Fitting a nanobody to a mixed hydrophobic and polar surface on a Campylobacter protein

A binder at this site had to cover hydrophobic side chains spread across helices, strands and loops while accommodating the acidic and polar groups among them. Burying nonpolar surface pays only where shapes match, and burying a polar group is costly unless it finds a partner. The target was a lysozyme inhibitor LprI N-terminal domain-containing protein from Campylobacter, and the binder was a nanobody (VHH). All structures and outcomes here came from a structure prediction model, so real binding may differ.

Target sequence: MKKIILTLSMLLTSTFAVDCDNAFIKAVVSMIDEPAPTRVDENSVITGATCENETLKTTFVINDSEDIKFSKFTKEQVDEFKRMQTEMLKEDFCSSKNPLIDKASWIYNYENGKNFTVINLTKEDCK

Starting nanobody: QWQLVESGGGLVQAGGSLRLSCTASGFTFRIVVMGWYRQTAGNEREWVAWITRSGDTEYADSVKGRFTISRDNAKNTVYLQMNSLKPEDTAVYYCAAPVVHPVFLSEEIYWGQGTPVTVSS

This is the structural model for those sequences.
Amino acid sequence: MKKIILTLSMLLTSTFAVDCDNAFIKAVVSMIDEPAPTRVDENSVITGATCENETLKTTFVINDSEDIKFSKFTKEQVDEFKRMQTEMLKEDFCSSKNPLIDKASWIYNYENGKNFTVINLTKEDCK
Amino acid sequence: QWQLVESGGGLVQAGGSLRLSCTASGFTFRIVVMGWYRQTAGNEREWVAWITRSGDTEYADSVKGRFTISRDNAKNTVYLQMNSLKPEDTAVYYCAAPVVHPVFLSEEIYWGQGTPVTVSS
């Protein structure tokens, strides 16, 4: 009875979570973290990655360029960035079949270290 | 684009040994690990072993102590040494290379064409 209840409970509580002790996950974190800082585009740099709390977390610095002054964004402009960036990340994040990375955070900080925004996705957000 | 080329499969008697090779060619950035899966008819592919670029290894319980995965980074080649082979090791062995995008975290597994291994009793 307890064995059956535990098995059924585990099947019914399908919560997305990354196994941070998995060798593949550790290798992904190392692939992102070891070469950091890594320039992504004119306005963003990957500064590191970790896996903690069953989540793969990637940290970015978002910097000003000639075209875009992120340091001067209003709250409304930050919220618009979050919406647009979430759509872009979601398209590719959700493209994987049978993924091992099913929970992730993209943490964007200003150059001074204050938080700009955080985007959190799980595979539940795909659809 | 990506190519994974396996070799070393064949027919071997139980208790024998076989060494599989897999060479990755084309662009190889974002390969996180390389490894082996195997498949018997009517079943899903079963994970066998992984090796990271730094040489860390993991094995399925069914092959621990009998199979050894290794790599030659200069040749971008991974080997699977299979010792003490049993009839239940009979399968098509596939080289696998998962690729992860560092920003978008999309995952894709690239597969070789497979190399058949038959272990006779």

Residues are numbered sequentially along each chain, without an antibody scheme. Of the nanobody's three binding loops, CDR1 and CDR2 initially met the target helix bearing A23, F24, A27 and V28, while CDR3 reached from that helix to target W106, D92 and the loop around L100. Each step edited the current lead, the best nanobody so far.

Step 1. The edit E58→L replaced a CDR2 glutamate that lay against target A23. The variant scored below the starting design and was dropped. It had no reliable docked structure, so the loss could not be traced to particular contacts.

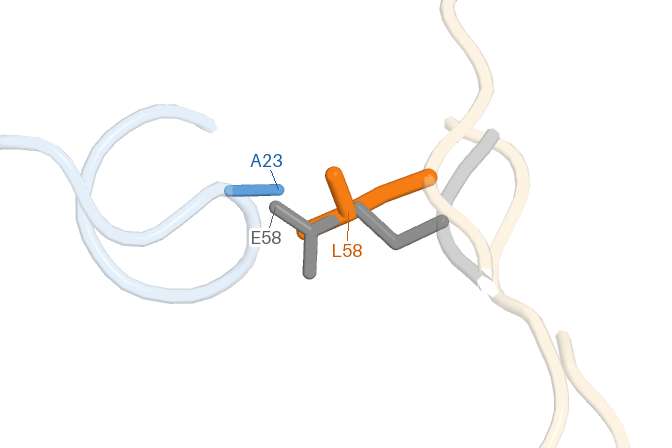
E58→L beside target A23, with the old side chain in gray, the new one in orange and the target in blue. In every panel, a dashed line is a polar contact in that particular model; only those that persist from model to model count as bonds in the text.

Step 2. In CDR3, V100→S changed a valine that touched target F24, V28 and I101. Predicted affinity fell, and valine stayed. The model could not place the variant with confidence, but a small hydroxyl side chain was probably a poor match for such nonpolar neighbors.

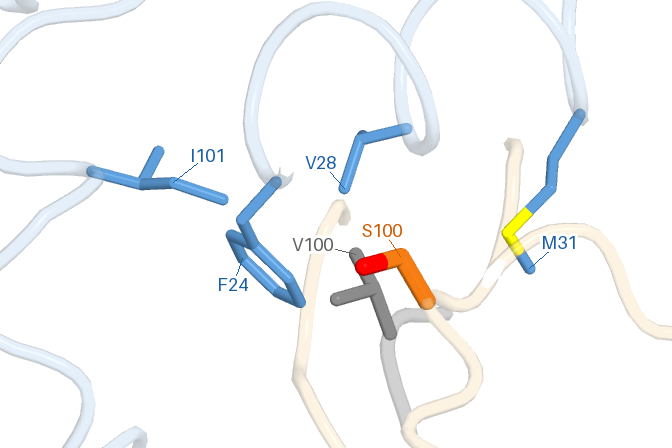
V100→S with target F24, V28, M31 and I101.

Step 3. P102→W put tryptophan in place of a CDR3 proline that only grazed target M31, I32, I46 and T58. The modelled interface deteriorated sharply, and the edit was discarded. No dependable binding arrangement emerged. The indole may have been too large, or the loop may have needed proline's restricted backbone.

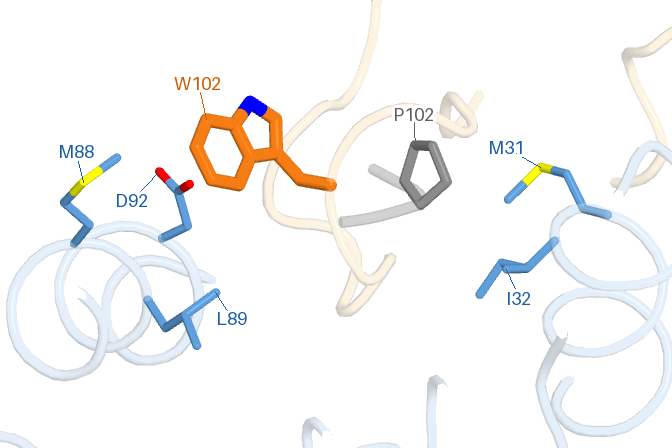
P102→W with target M31, I32, M88, L89 and D92.

Step 4. V103→Y enlarged a CDR3 residue that rested on target V40 and F60 and formed a backbone hydrogen bond to target W106. Predicted affinity decreased, leaving the current lead in place. The new contacts were uncertain. Compact, β-branched valine plausibly suited these target strands better than a long aromatic side chain.

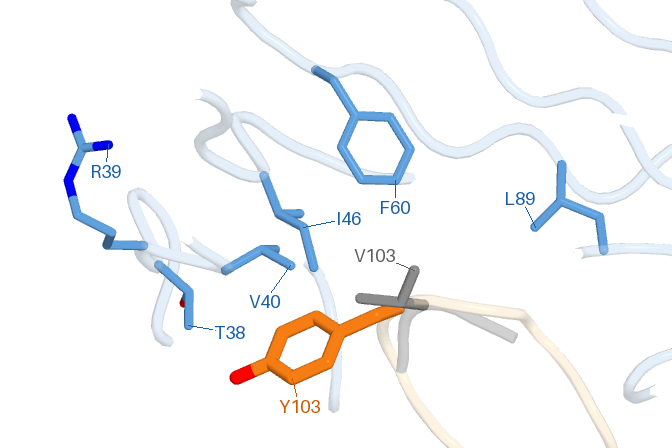
V103→Y with target T38, R39, V40, I46, F60 and L89.

Step 5. P98→Q/F104→I altered CDR3 at a proline touching target F24 and a phenylalanine touching target L89 and D92. The pair scored far below the current lead, and neither edit was kept. With no trustworthy complex to inspect, the effect of a more flexible, polar residue at 98 could not be separated from that of losing the ring at 104.

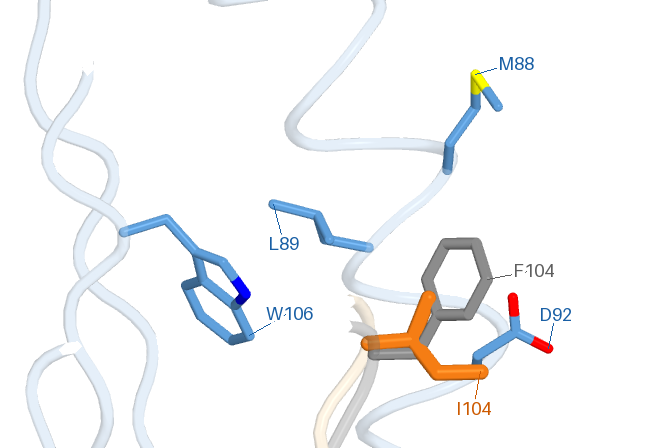
F104→I with target M88, L89, D92 and W106.

Step 6. S54→L replaced a CDR2 serine that had no consistent target partner. Predicted affinity rose, and the variant became the current lead. The leucine lay against target K26, A27 and S30. Nearby, binder T52 met target A23, and binder R53 gained a hydrogen bond to target S30 and a salt bridge with target E34, although binder P98 left target F24. Leucine probably settled CDR2 against the helix, bringing its neighbors within reach.

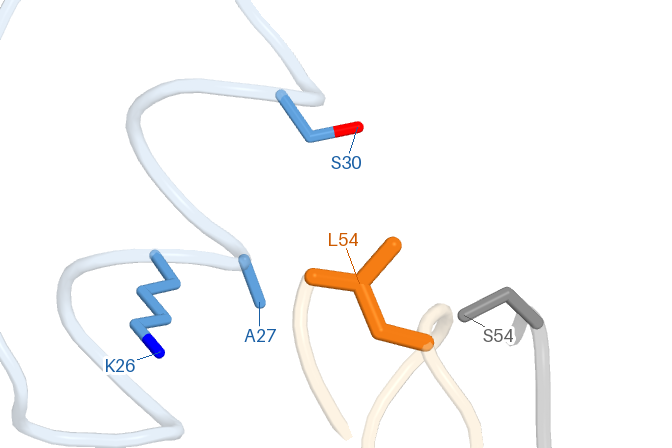
S54→L with target K26, A27 and S30.

Step 7. F104→R introduced a positive charge where the binder's ring now touched target M88, L89 and D92. Predicted affinity was essentially unchanged, so phenylalanine remained. Arginine formed a salt bridge with target D92 but gave up M88 and L89. Binder V103 gained target I46, while binder V100 lost target I101 and binder E107 lost target S96 and P99. The gains seemed roughly to offset the losses.

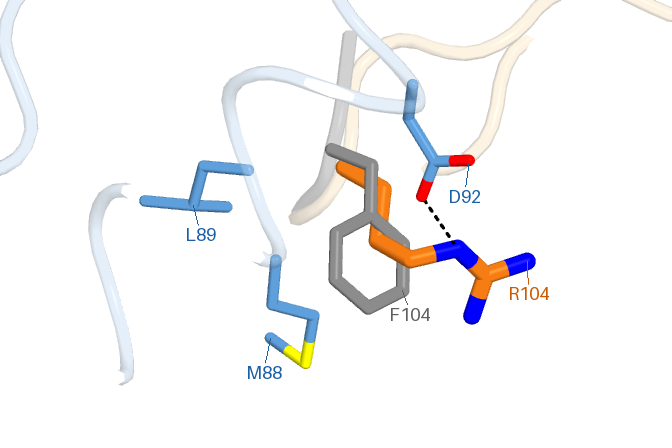
F104→R with target M88, L89 and D92.

Step 8. W50→Y/L54→S changed a CDR2 tryptophan that touched target L8, along with the leucine on target K26, A27 and S30. Predicted affinity fell steeply, and both edits were rejected. The nanobody shifted: its Y50 met target F24, its S54 had no lasting contact, its R53 lost the hydrogen bond to target S30, and its V32 left target F24 and V28. Given step 6, removing leucine likely contributed, but tyrosine's share was unknown.

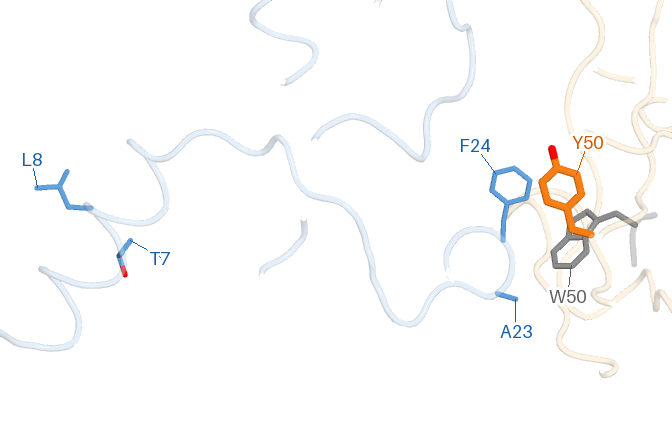
W50→Y with target T7, L8, A23 and F24.

Step 9. I31→T made a CDR1 residue with no regular target contact smaller and more polar. This variant scored far below the current lead and was set aside. Threonine found no partner either, but the nanobody moved, so that its V32 lost target F24, A27 and V28 while its P98 regained F24. Isoleucine may have supported the loop shape that presented V32 to the helix.

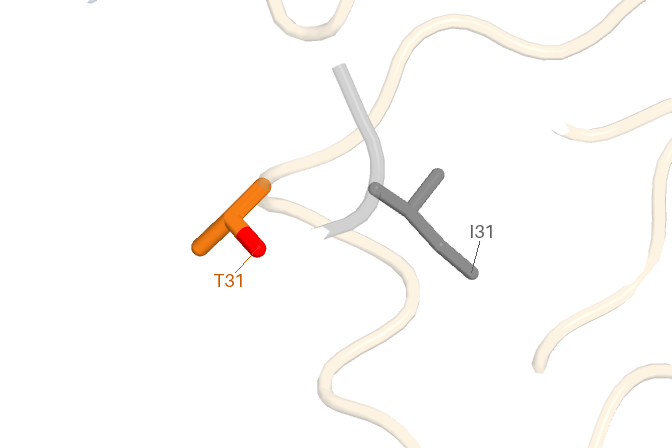
I31→T, with the old binder laid onto the new pose and no target residue near enough to draw.

Step 10. P98→Y replaced the CDR3 proline, which by now had no persistent contact with the target. Predicted affinity increased greatly, making this the current lead. The contacts did not explain the gain: tyrosine also lacked a consistent partner, and binder V100 lost target I101. An effect on the shape or internal packing of CDR3 was one possibility.

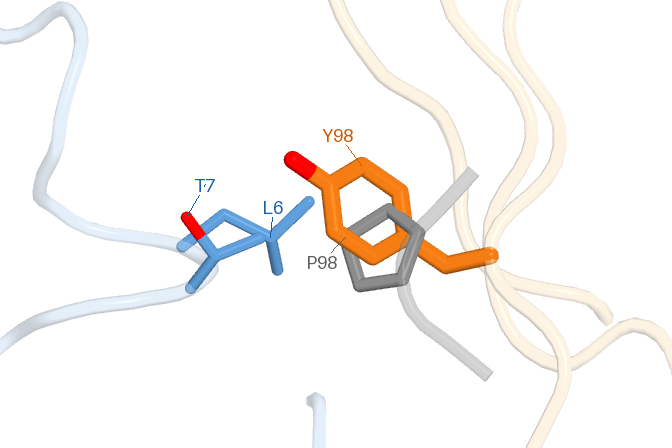
P98→Y with target L6 and T7.

Step 11. P102→W was tried again, now alongside binder L54 and Y98, with the proline still brushing target M31, I32, I46 and T58. The modelled interface deteriorated greatly, and proline was retained. This time tryptophan lay on target T38 and I46, binder Y98 hydrogen-bonded to target N98, and binder E107 added packing against target S96. The added contacts apparently could not repay the cost of extra bulk or lost backbone restraint.

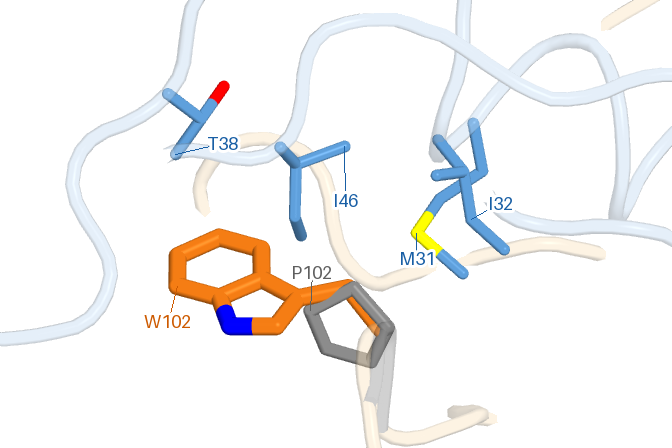
P102→W with target M31, I32, T38 and I46.

Step 12. V33→A/E58→L shortened a CDR1 valine on target F24 and replaced the CDR2 glutamate, which no longer had a stable target contact. The modelled interface improved, and both edits entered the current lead. Binder A33 and L58 each touched target F24, while binder V32 lost target M31 and binder R53 lost a hydrogen bond to the backbone of target S30. Since E58→L alone had scored below the start, alanine or the intervening edits may have made room for it, or alanine may have supplied the gain itself.

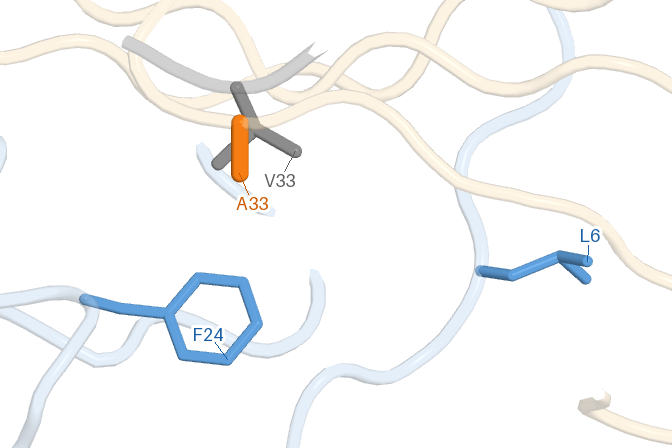
V33→A with target L6 and F24.

Step 13. F104→T/S106→H changed the CDR3 phenylalanine on target L89 and D92 and the serine that also touched D92. The variant scored about level with the current lead and was not adopted. Threonine kept only target D92. Histidine lay against target D92 and S95, hydrogen-bonding to the former's backbone and to the latter, and binder V32 regained target M31. As in step 7, polar contacts may have compensated for lost hydrophobic packing.

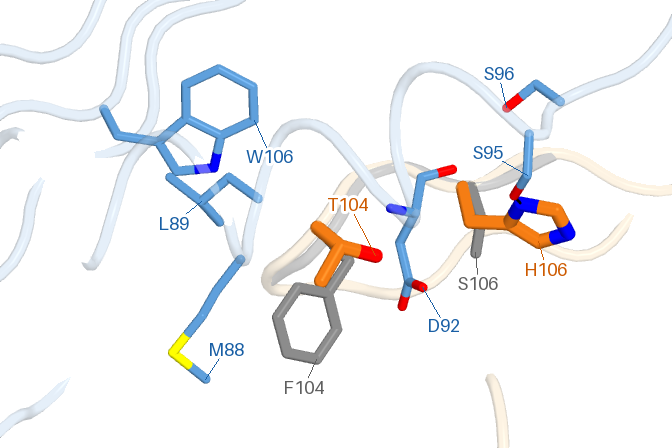
F104→T/S106→H with target M88, L89, D92, S95, S96 and W106.

Step 14. Y98→P restored proline where the binder's tyrosine had come to rest against target L8, F24 and L100. Predicted affinity decreased sharply, so tyrosine stayed. The proline variant could not be docked reliably. The reversal agreed with step 10 and suggested that, in this design, the ring helped bridge the target helix and neighboring loops.

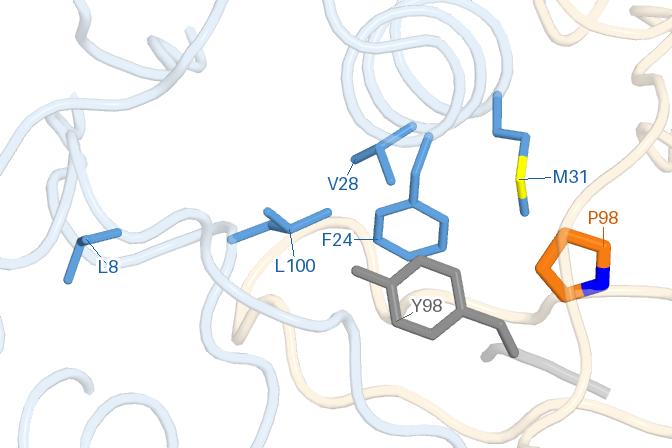
Y98→P with target L8, F24, V28, M31 and L100.

Step 15. L58→K/Y110→E placed charges at the CDR2 leucine touching target F24 and at a CDR3 tyrosine without a regular target partner. Predicted affinity held roughly steady, and the current lead was kept. Neither new side chain engaged the target consistently. Unless the edits cancelled each other, the contact made by binder L58 was probably worth little.

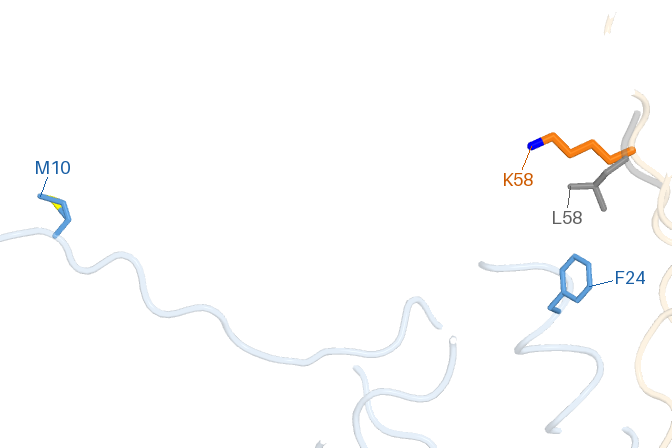
L58→K with target M10 and F24.

Step 16. V100→Y/L105→V enlarged the CDR3 valine on target V28 and M31 and shortened the leucine on target L56, I101 and W106. The pair scored far below the current lead and was dropped. Tyrosine kept the valine's partners and added target I32, L56 and I101, while binder V105 touched target F93, A104 and W106. Binder R30 and P102 also gained contacts, but binder F104 lost target L89. Tyrosine may have intruded on space that leucine had filled better, though neither edit was tested alone.

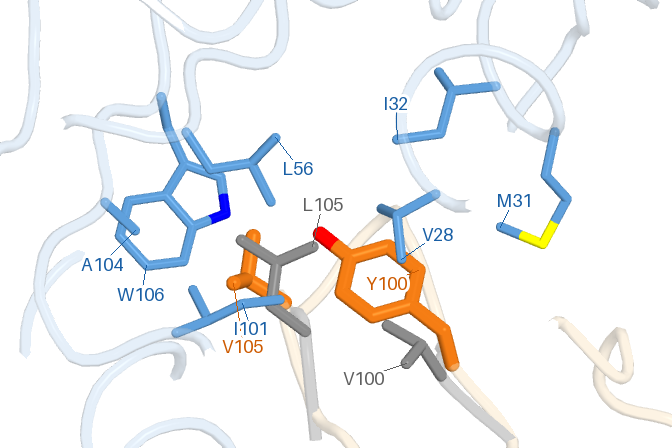
V100→Y/L105→V with target V28, M31, I32, L56, I101, A104 and W106.

The best design overall came from step 12 and carried V33→A/S54→L/E58→L/P98→Y. It scored far above the start, and its interface was predicted with confidence.

Final nanobody: QWQLVESGGGLVQAGGSLRLSCTASGFTFRIVAMGWYRQTAGNEREWVAWITRLGDTLYADSVKGRFTISRDNAKNTVYLQMNSLKPEDTAVYYCAAYVVHPVFLSEEIYWGQGTPVTVSS

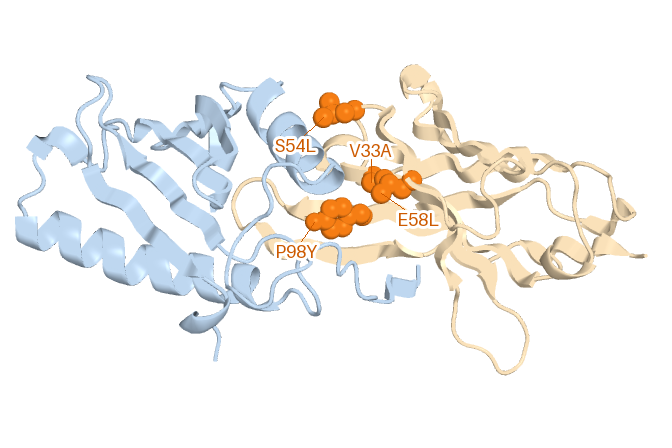
The final complex, with the target in pale blue, the binder in pale orange and side chains differing from the start as orange spheres.

On the target helix from A23 to E34, the predictions favored hydrophobic cover with a charged partner at one end: binder L54 on target K26, A27 and S30, and binder R53 paired with target E34. Binder V32 covered target A27 and V28, perhaps supported by binder I31. Target F24 was surrounded by binder A33, W50, L58 and Y98, among which the evidence was strongest for tyrosine over proline at 98.

In the rest of CDR3, the predictions favored modest nonpolar side chains, namely valine at 100 and 103, proline at 102 and, less certainly, leucine at 105. Binder E107 hydrogen-bonded to the backbone of target L100 and I101 but was never varied. Binder positions 58, 104 and 106 tolerated some polar or charged replacements, mostly tested in pairs. The changes to avoid were large aromatics at binder 102, 103 and possibly 100, and small polar residues at 31, 54 and 100. Filling more space did not by itself raise predicted affinity.